# A nanobody on the loops of a thioredoxin-like fold

## The site and the starting design

The target is a thioredoxin-like fold domain-containing protein from unclassified Chloroflexota. The binder is a nanobody that approaches it mainly with CDR3, helped by CDR1 and CDR2. The site poses a mixed chemical problem. Its centre is made of loops with small and greasy side chains, a histidine, a cysteine and exposed backbone that can still form hydrogen bonds. Around that centre lie helices carrying arginines and glutamates. A binder has to cover the greasy part, satisfy the backbone and place its charges with the correct sign.

Structures and outcomes alike are computed here; nothing has been measured.

Target sequence: MGGLTVGAVRATGGPFRVELFTHPVCQGCREATAALTRLARAGEIELVQWSLAVRSGRARAEETGVTSVPSVVVGAAMRELATRESLEAFLAELRSGALGA

Starting nanobody: QVQLQESGGGLVQAGGSLRLSCAASGRISGIVTMGWYRQAPGKERELVATILSDGSIEYADSVRGRFTIARDNAKNTVYLQMNSLNPEDTAVYYCNALLRQVGQRSLKTYWGQGTQVTVSS

In silico complex, binder last:
Amino acid sequence: MGGLTVGAVRATGGPFRVELFTHPVCQGCREATAALTRLARAGEIELVQWSLAVRSGRARAEETGVTSVPSVVVGAAMRELATRESLEAFLAELRSGALGA
Amino acid sequence: QVQLQESGGGLVQAGGSLRLSCAASGRISGIVTMGWYRQAPGKERELVATILSDGSIEYADSVRGRFTIARDNAKNTVYLQMNSLNPEDTAVYYCNALLRQVGQRSLKTYWGQGTQVTVSS
Repeated sequence: MGGLTVGAVRATGGPFRVELFTHPVCQGCREATAALTRLARAGEIELVQWSLAVRSGRARAEETGVTSVPSVVVGAAMRELATRESLEAFLAELRSGALGA
Repeated sequence: QVQLQESGGGLVQAGGSLRLSCAASGRISGIVTMGWYRQAPGKERELVATILSDGSIEYADSVRGRFTIARDNAKNTVYLQMNSLNPEDTAVYYCNALLRQVGQRSLKTYWGQGTQVTVSS
């Protein structure tokens, strides 16, 4: 089975839990969503999606310090995925298990 | 490059009214939401009112019926009309916007500097 290998959590707690923040009118959110959804369907991550279009998503963004979409939170780490380059850098961090705060 | 400029805060007697304004300026290609939050001393910042991307409006329960939010799209400006003010409305009021800058595919949140509203009894 071809897929990205994501480190750190597999032995005890399962795959990384990735919280993705988006908004329906955000053009760049589609690419990030597609990439992370593919990983989730392959069992490589657990994906939770938050929309800034609704109050609960806005509340979670405030709790985590998210100020732009698309963005991701993994534990204490937060990454803005404003560009294809930043999205690919995050995917590389997931594959290597090199996520830091 | 993007700025939110607030005005209209001040001191007012209980039962009085104030109107806050916030103008967004800079290289903006689209405004998705604009609204107002407030933070009283010792409390977390809370939503007051916001105009959402579909044009619908959310109000905090504590201000519903007393405050009215409106937007002037031609000026990229949002207003908060605050009526029947009481001392519990005393707070710093912050303008907030979710918007897209020219040339960007992402949306980013911007905040104003805050304007003090003080309601005396």

Numbering runs sequentially along each chain, so the nanobody positions are not those of a standard antibody scheme.

In the starting model, the binder's CDR3 runs along the target's Thr67 to Val69 loop. Leu107 and Thr109 pair with it backbone to backbone, and Leu107 also packs against target His23, Cys26 and Val69. Binder Arg105 reaches target Gln27 and Gly28, while Leu98 covers target His23 and Leu52. In CDR1, Val32 touches target His23 and Val25. In CDR2, Glu58 forms salt bridges with target Arg55 and Arg58. This design is the first baseline.

## CDR3 along the target loops

Trial 1 makes the mutation Leu107 to Ile in the middle of CDR3. It ranks lower than the baseline, which stays as it was. The backbone pairing with target Val69 survives, but the side chain now packs on Val25 and Cys26 and no longer on His23 or Val69. Arg105 also loses its packing on target Gln27. The two side chains are equally greasy, so the difference probably lies in shape and in how well the branched one settles here.

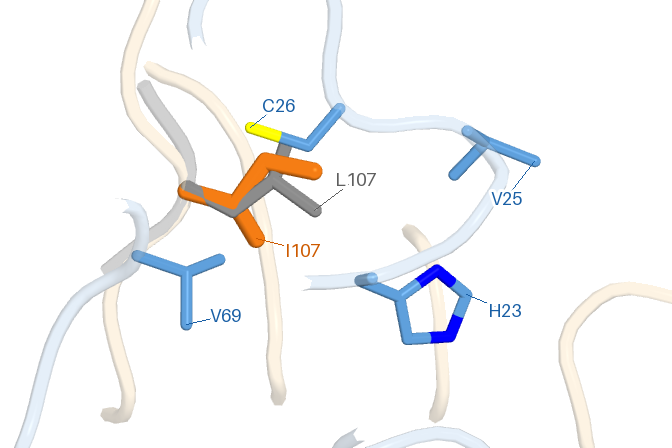
Leu107 to Ile, with the old side chain in gray, the new one in orange and target His23, Val25, Cys26 and Val69 in blue. Dashes in these pictures mark polar contacts in a single prediction; some don't hold up in repeat predictions, and the text doesn't count them.

Trial 2 combines Glu58 to Asp in CDR2 with Arg105 to Pro and Thr109 to Asn in CDR3. The modelled interaction gets far weaker, and the baseline is kept. The model does not settle on a placement for the new side chains, so their contacts cannot be compared. At stake were the salt bridges of Glu58, the bonds of Arg105 to target Gln27 and Gly28, and the pairing of Thr109 with target Thr67. Proline has no backbone N-H to offer, which may contribute, but the trial cannot divide the blame.

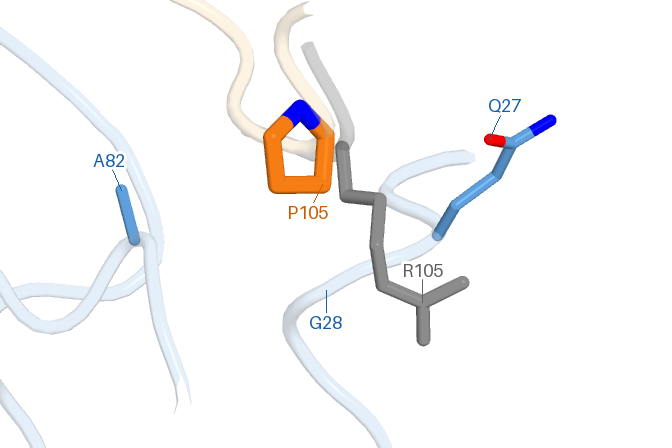
Arg105 to Pro, drawn with target Gln27, Gly28 and Ala82.

Trial 3 mutates Thr109 to Leu, near the end of CDR3. It outperforms the baseline in silico and becomes the new baseline. The listed contacts do not change: both residues pair with the backbone of target Thr67 and pack against it. A plausible reason is that leucine offers a larger greasy surface than threonine at the same spot.

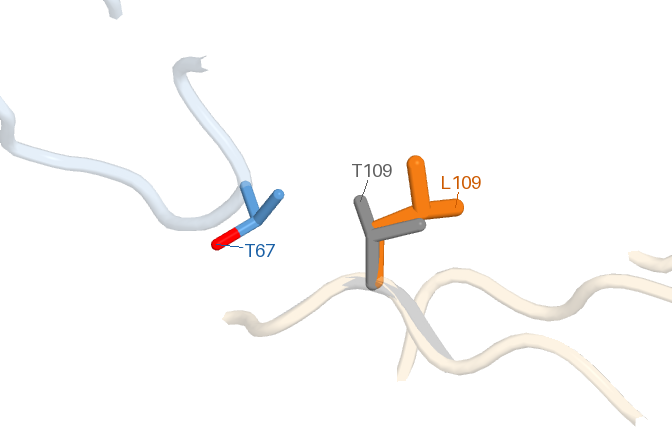
Thr109 to Leu, drawn with target Thr67.

Trial 4 mutates Gln104 to Ser, also in CDR3. The ranking is about level, and the baseline does not change. Neither side chain holds a lasting contact with the target, so a change of size and polarity here would be expected to matter little.

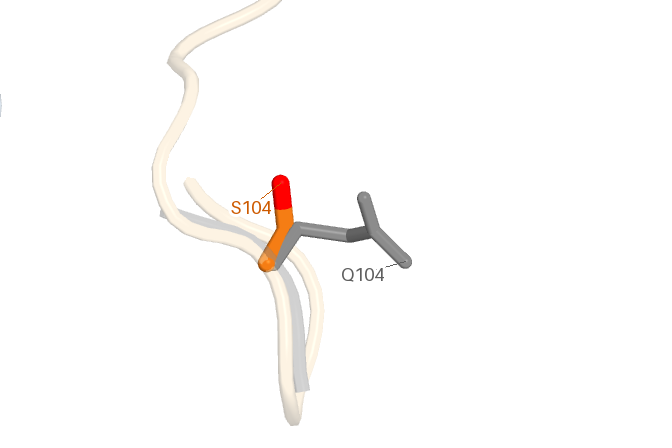
Gln104 to Ser, with no target residue close enough to be drawn.

Trial 5 mutates Ser106 to Trp, in the part of CDR3 that faces target Ala82. It is a poorer predicted binder than the baseline, which carries on. Tryptophan keeps the packing on Ala82 and adds Ser68, so the contacts do not explain the result. Perhaps so large a side chain is simply too much for a place that serine fills easily.

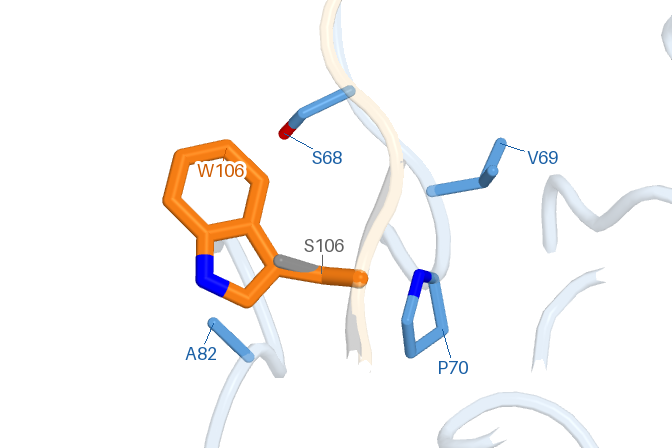
Ser106 to Trp, drawn with target Ser68, Val69, Pro70 and Ala82.

Trial 6 pairs Leu98 to Thr with Arg105 to Glu, both in CDR3. It underperforms badly in silico, and the baseline remains. No reliable placement emerges for either new side chain. Before the change, Leu98 packed on target His23 and Leu52, and Arg105 bonded to target Gln27 and Gly28. One mutation shrinks a greasy side chain and makes it polar; the other reverses a charge. Either could hurt, and the trial does not separate them.

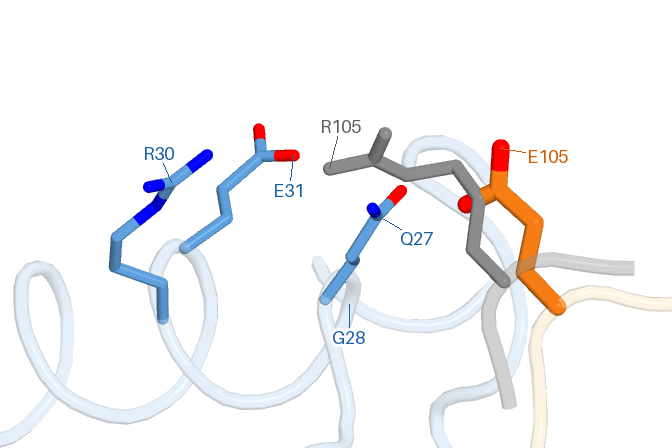
Arg105 to Glu, drawn with target Gln27, Gly28, Arg30 and Glu31.

## CDR2 and CDR3 around His23

Trial 7 joins Ser53 to Asn in CDR2 with Leu107 to Val in CDR3. The pair ranks lower, and the baseline holds. Asn53 packs on target His23, which Ser53 only grazed. Val107 keeps its backbone pairing with target Val69 but packs on Cys26 alone, losing His23 and the Val69 side chain. The bond from Arg105 to the backbone of Gln27 goes too. Valine is shorter than leucine, which probably explains the lost packing, though Asn53 may also play a part in the ranking.

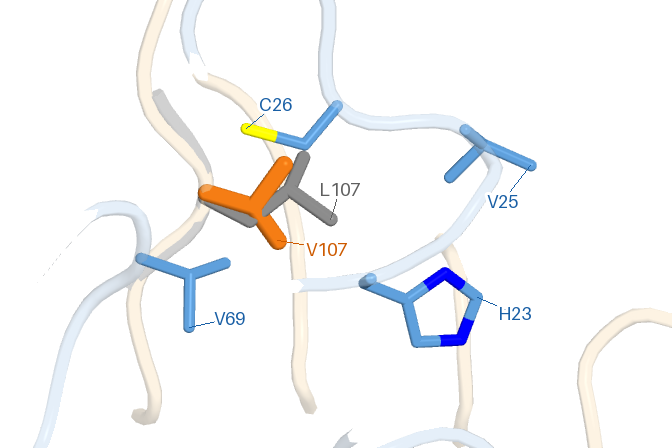
Leu107 to Val, drawn with target His23, Val25, Cys26 and Val69.

Trial 8 brings together Glu58 to Lys in CDR2, and Arg100 to Leu and Leu107 to Ile in CDR3. The combination is expected to hurt a great deal, and it is not carried forward. Ile107 keeps every contact that leucine had. Lys58, however, loses the salt bridges to target Arg55 and Arg58, and Leu100 gives up a slight touch on Val25. Arg105 swings from the Gln27 backbone to that of Ala82, while Gln104 gains a backbone pairing with Gln27. A positive lysine facing two arginines is the likeliest problem, but this is inference from a triple change.

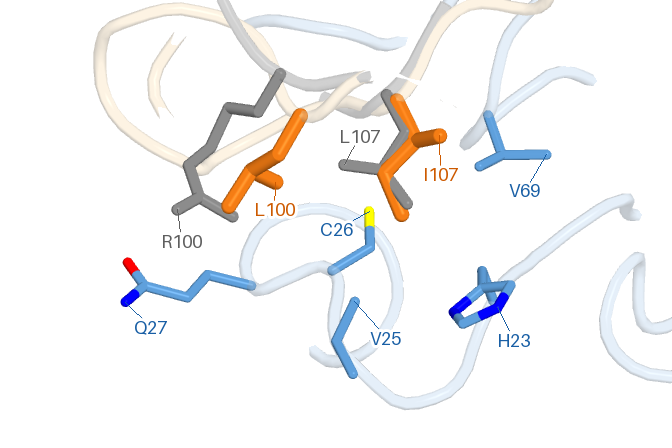
Leu107 to Ile and Arg100 to Leu, drawn with target His23, Val25, Cys26, Gln27 and Val69.

Trial 9 mutates Leu109 to Ile. The two designs are nearly tied, and the baseline keeps leucine. Isoleucine pairs with target Thr67 and packs on it just as leucine does. The residues are alike in size and greasiness, which fits the small difference.

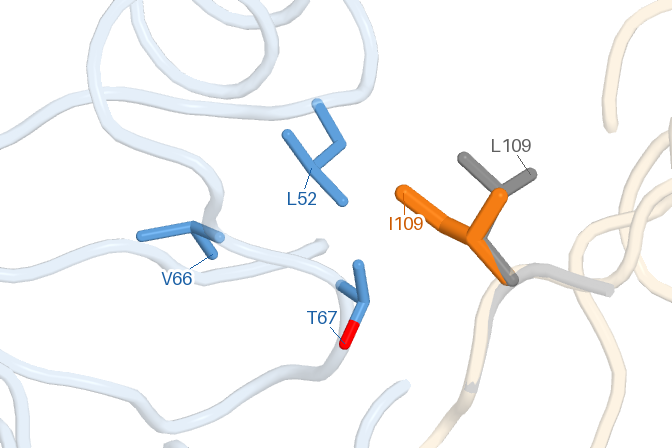
Leu109 to Ile, drawn with target Leu52, Val66 and Thr67.

## CDR1 and CDR3 across the loops

Trial 10 combines Gly30 to Leu in CDR1 with Leu98 to Trp in CDR3. The double mutant ranks higher and is the new baseline. Leu30 packs on target Val25, where glycine had no side chain to offer. Trp98 leaves His23 but covers Leu52, Thr67 and Ser68. Around them, Glu58 now packs on target Arg55, and the Arg100 side chain bonds to the backbone of Val25. There are losses as well: Val32 leaves Val25, Lys108 leaves Ser68, and Arg105 drops its bond to the Gln27 backbone. Added greasy and aromatic surface is a reasonable explanation, but credit cannot be split between the two.

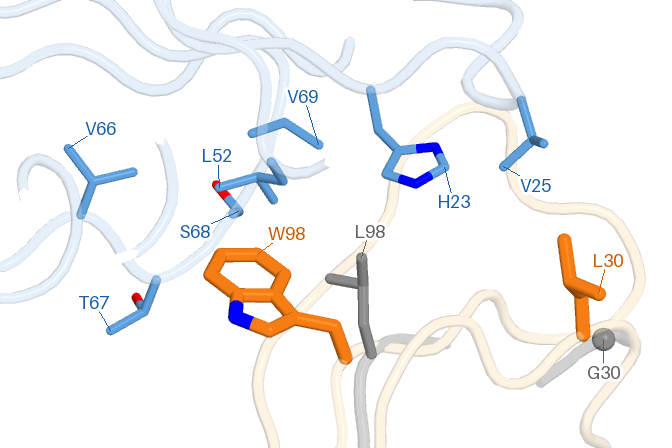
Leu98 to Trp and Gly30 to Leu, drawn with target His23, Val25, Leu52, Val66, Thr67, Ser68 and Val69.

Trial 11 mutates Leu109 to Pro. The modelled interaction becomes much weaker, so the baseline stays. No dependable pose is found for the proline. Leu109 pairs with target Thr67 through its backbone, and proline lacks the N-H that such pairing often uses, so a disturbed strand is a fair suspicion.

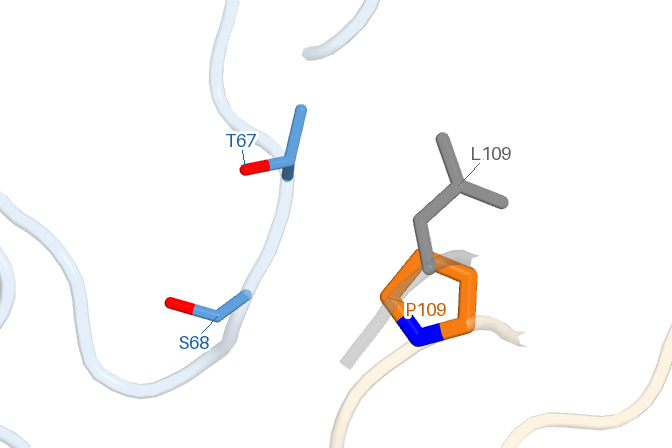
Leu109 to Pro, drawn with target Thr67 and Ser68.

Trial 12 couples Leu52 to Arg in CDR2 with Arg100 to Tyr in CDR3. It is a far poorer predicted binder, and the baseline is retained. Tyr100 actually gains, bonding to the backbone of target Val25, Cys26 and Gln27 and packing on the first two. Binder Arg52 bonds to the backbone of target Ala53 but sits close to target Arg58, where Leu52 had packed. Leu30 also loses Val25, and Arg105 loses its packing on Gln27. Repulsion between like charges at binder position 52 is the likelier cause, though not an isolated one.

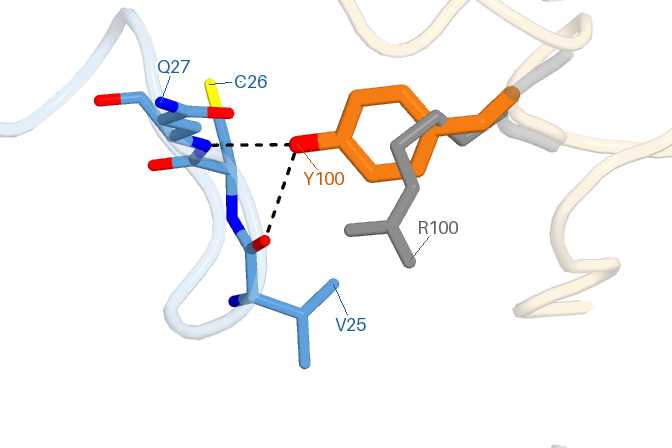
Arg100 to Tyr, drawn with target Val25, Cys26 and Gln27.

Trial 13 makes the mutations Val32 to Pro and Thr33 to Ile in CDR1, and Leu107 to Ile in CDR3. Together they outperform the baseline in silico and replace it. Pro32 packs on target His23 and Val25, where Val32 had kept only His23. Ile33 packs on target Leu52 and Arg58, the latter barely met by Thr33. Ile107 keeps leucine's contacts and adds Cys26, and Lys108 regains Ser68. Fuller greasy coverage probably helps. Isoleucine at 107 ranked lower by itself in the starting design, so its value seems to depend on its neighbours.

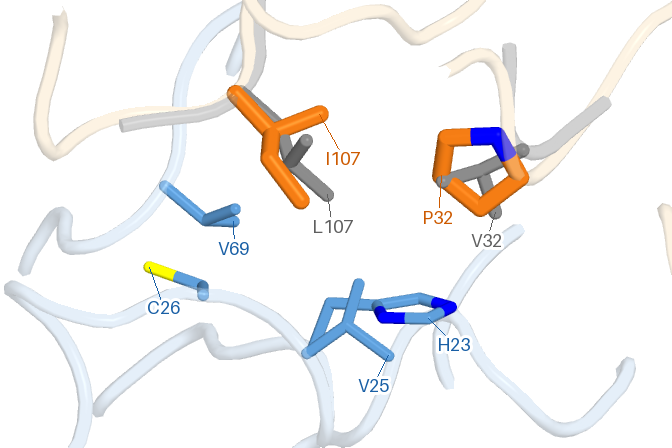
Leu107 to Ile and Val32 to Pro, drawn with target His23, Val25, Cys26 and Val69.

## All three loops around His23 and Thr67

Trial 14 mutates Pro32 to Asp in CDR1. It ranks far lower, and the baseline keeps its proline. Asp32 forms a hydrogen bond to target His23 and still packs on it, but loses Val25. Elsewhere Trp98 leaves Val66, Ile107 leaves His23, and Arg105 loses its backbone pairing with Gly28, while binder Leu52 gains Ala53. A charged side chain probably suits this greasy patch poorly, and the new bond does not make up for it.

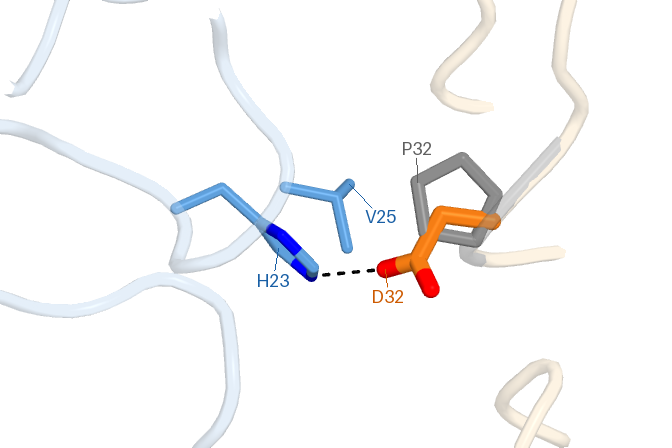
Pro32 to Asp, drawn with target His23 and Val25.

Trial 15 repeats Leu109 to Pro, this time in the newer baseline. The predicted interaction again weakens severely, and leucine stays. As before, the model gives no trustworthy position for the proline. The changed surroundings do not rescue it, which is consistent with a problem in the backbone pairing with target Thr67.

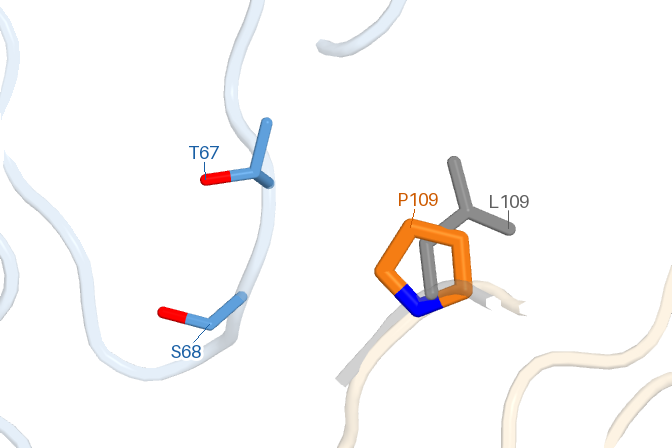
Leu109 to Pro in the newer baseline, drawn with target Thr67 and Ser68.

Trial 16 pairs Ile33 to Met in CDR1 with Arg105 to Asp in CDR3. It underperforms the baseline, which stands. Met33 keeps target Arg58 but loses Leu52. Arg105 had formed a salt bridge with target Glu31 and a backbone pairing with Gly28, despite lying near the like-charged Arg84. Asp105 has neither bond and packs only on Gln27. A negative charge near Glu31 is probably unfavourable, though Met33 may share the cost.

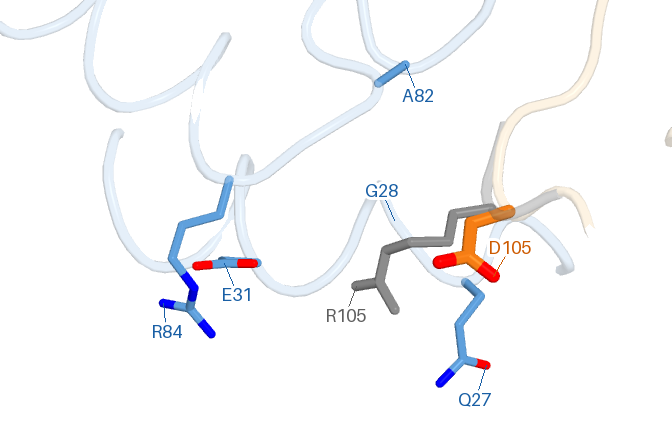
Arg105 to Asp, drawn with target Gln27, Gly28, Glu31, Ala82 and Arg84.

Trial 17 combines Pro32 to Trp in CDR1 with Ile107 to Leu and Leu109 to Arg in CDR3. The triple mutant is expected to hurt badly, and none of it is kept. Trp32 bonds to target His23 but leaves Val25, and Leu107 loses Cys26. Arg109 gains a salt bridge with target Glu62 while keeping Thr67. Meanwhile Ile33 loses both Leu52 and Arg58, and Trp98 loses Val66. The bulk of Trp32 may push its neighbours aside, but the three changes cannot be told apart.

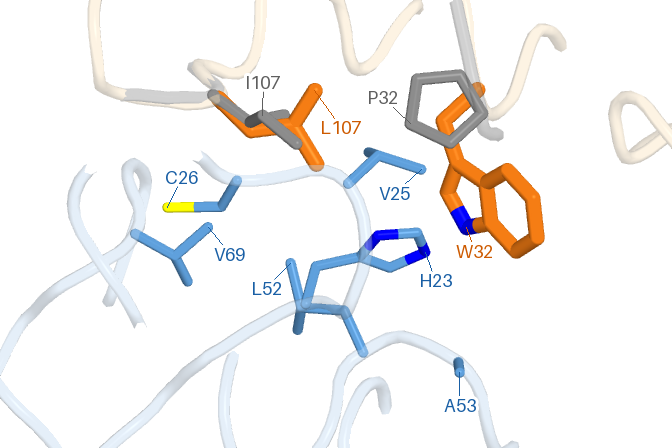
Ile107 to Leu and Pro32 to Trp, drawn with target His23, Val25, Cys26, Leu52, Ala53 and Val69.

Trial 18 joins Leu52 to Tyr in CDR2 with Ser106 to Glu in CDR3. It ranks far below the baseline, which is unchanged. At the mutated positions little looks wrong: Tyr52 bonds to target Arg58 and packs on it, and Glu106 still packs on Ala82. The losses are elsewhere, as framework Tyr37 stops packing on Glu62, Glu58 on Arg55 and Trp98 on Val66. These contacts do not show which mutation is responsible.

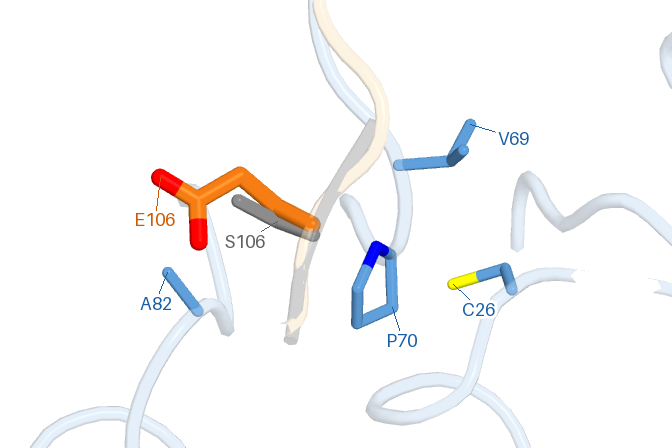
Ser106 to Glu, drawn with target Cys26, Val69, Pro70 and Ala82.

Trial 19 mutates Leu30 to Phe in CDR1. The outcome is close to even, and the baseline keeps leucine. Phenylalanine still packs on target Val25 and adds His23. Both side chains are large and greasy, which may be what counts here.

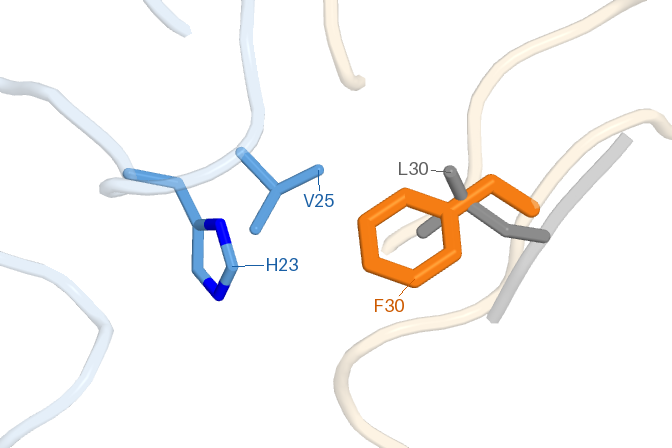
Leu30 to Phe, drawn with target His23 and Val25.

The overall best is therefore the design from trial 13, which ranks far higher than the starting nanobody. It carries Leu30, Pro32, Ile33, Trp98, Ile107 and Leu109, and its interface is modelled with confidence.

Final nanobody: QVQLQESGGGLVQAGGSLRLSCAASGRISLIPIMGWYRQAPGKERELVATILSDGSIEYADSVRGRFTIARDNAKNTVYLQMNSLNPEDTAVYYCNAWLRQVGQRSIKLYWGQGTQVTVSS

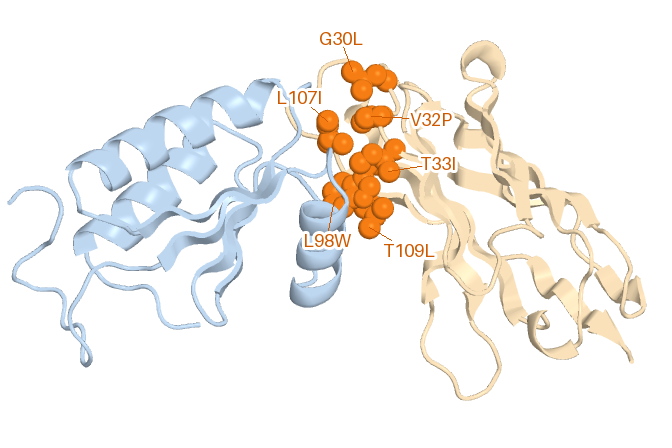
The whole final complex, with the target in pale blue, the binder in pale orange and the side chains that differ from the start as orange spheres.

## What this target wants from a binder

The predictions favor a greasy CDR1 over target His23 and Val25. At position 30, leucine and phenylalanine rank alike. At 32, proline belongs to a better combination, and aspartate in its place is costly. Isoleucine at 33 came in with that same combination, so its own share is unknown.

In CDR3, they favor leucine or isoleucine at 109, packed on target Thr67 with the backbone pairing intact; proline there is best avoided. Position 107 wants a greasy side chain that reaches His23, Cys26 and Val69, with the choice between leucine and isoleucine set by its surroundings. Tryptophan at 98 looks promising beside Leu52 and Thr67, though it was tried only together with Leu30. At 106, small serine is preferred to tryptophan, and position 104 seems tolerant.

Charge needs the correct sign. Binder Glu58 suits target Arg55 and Arg58, and binder Arg105 suits target Glu31. Every replacement tried at these two positions ranked lower, but always alongside other mutations. The same caution applies to binder Leu52, where arginine and tyrosine both came with large drops. The predictions favor keeping these residues, and testing any change to them one at a time.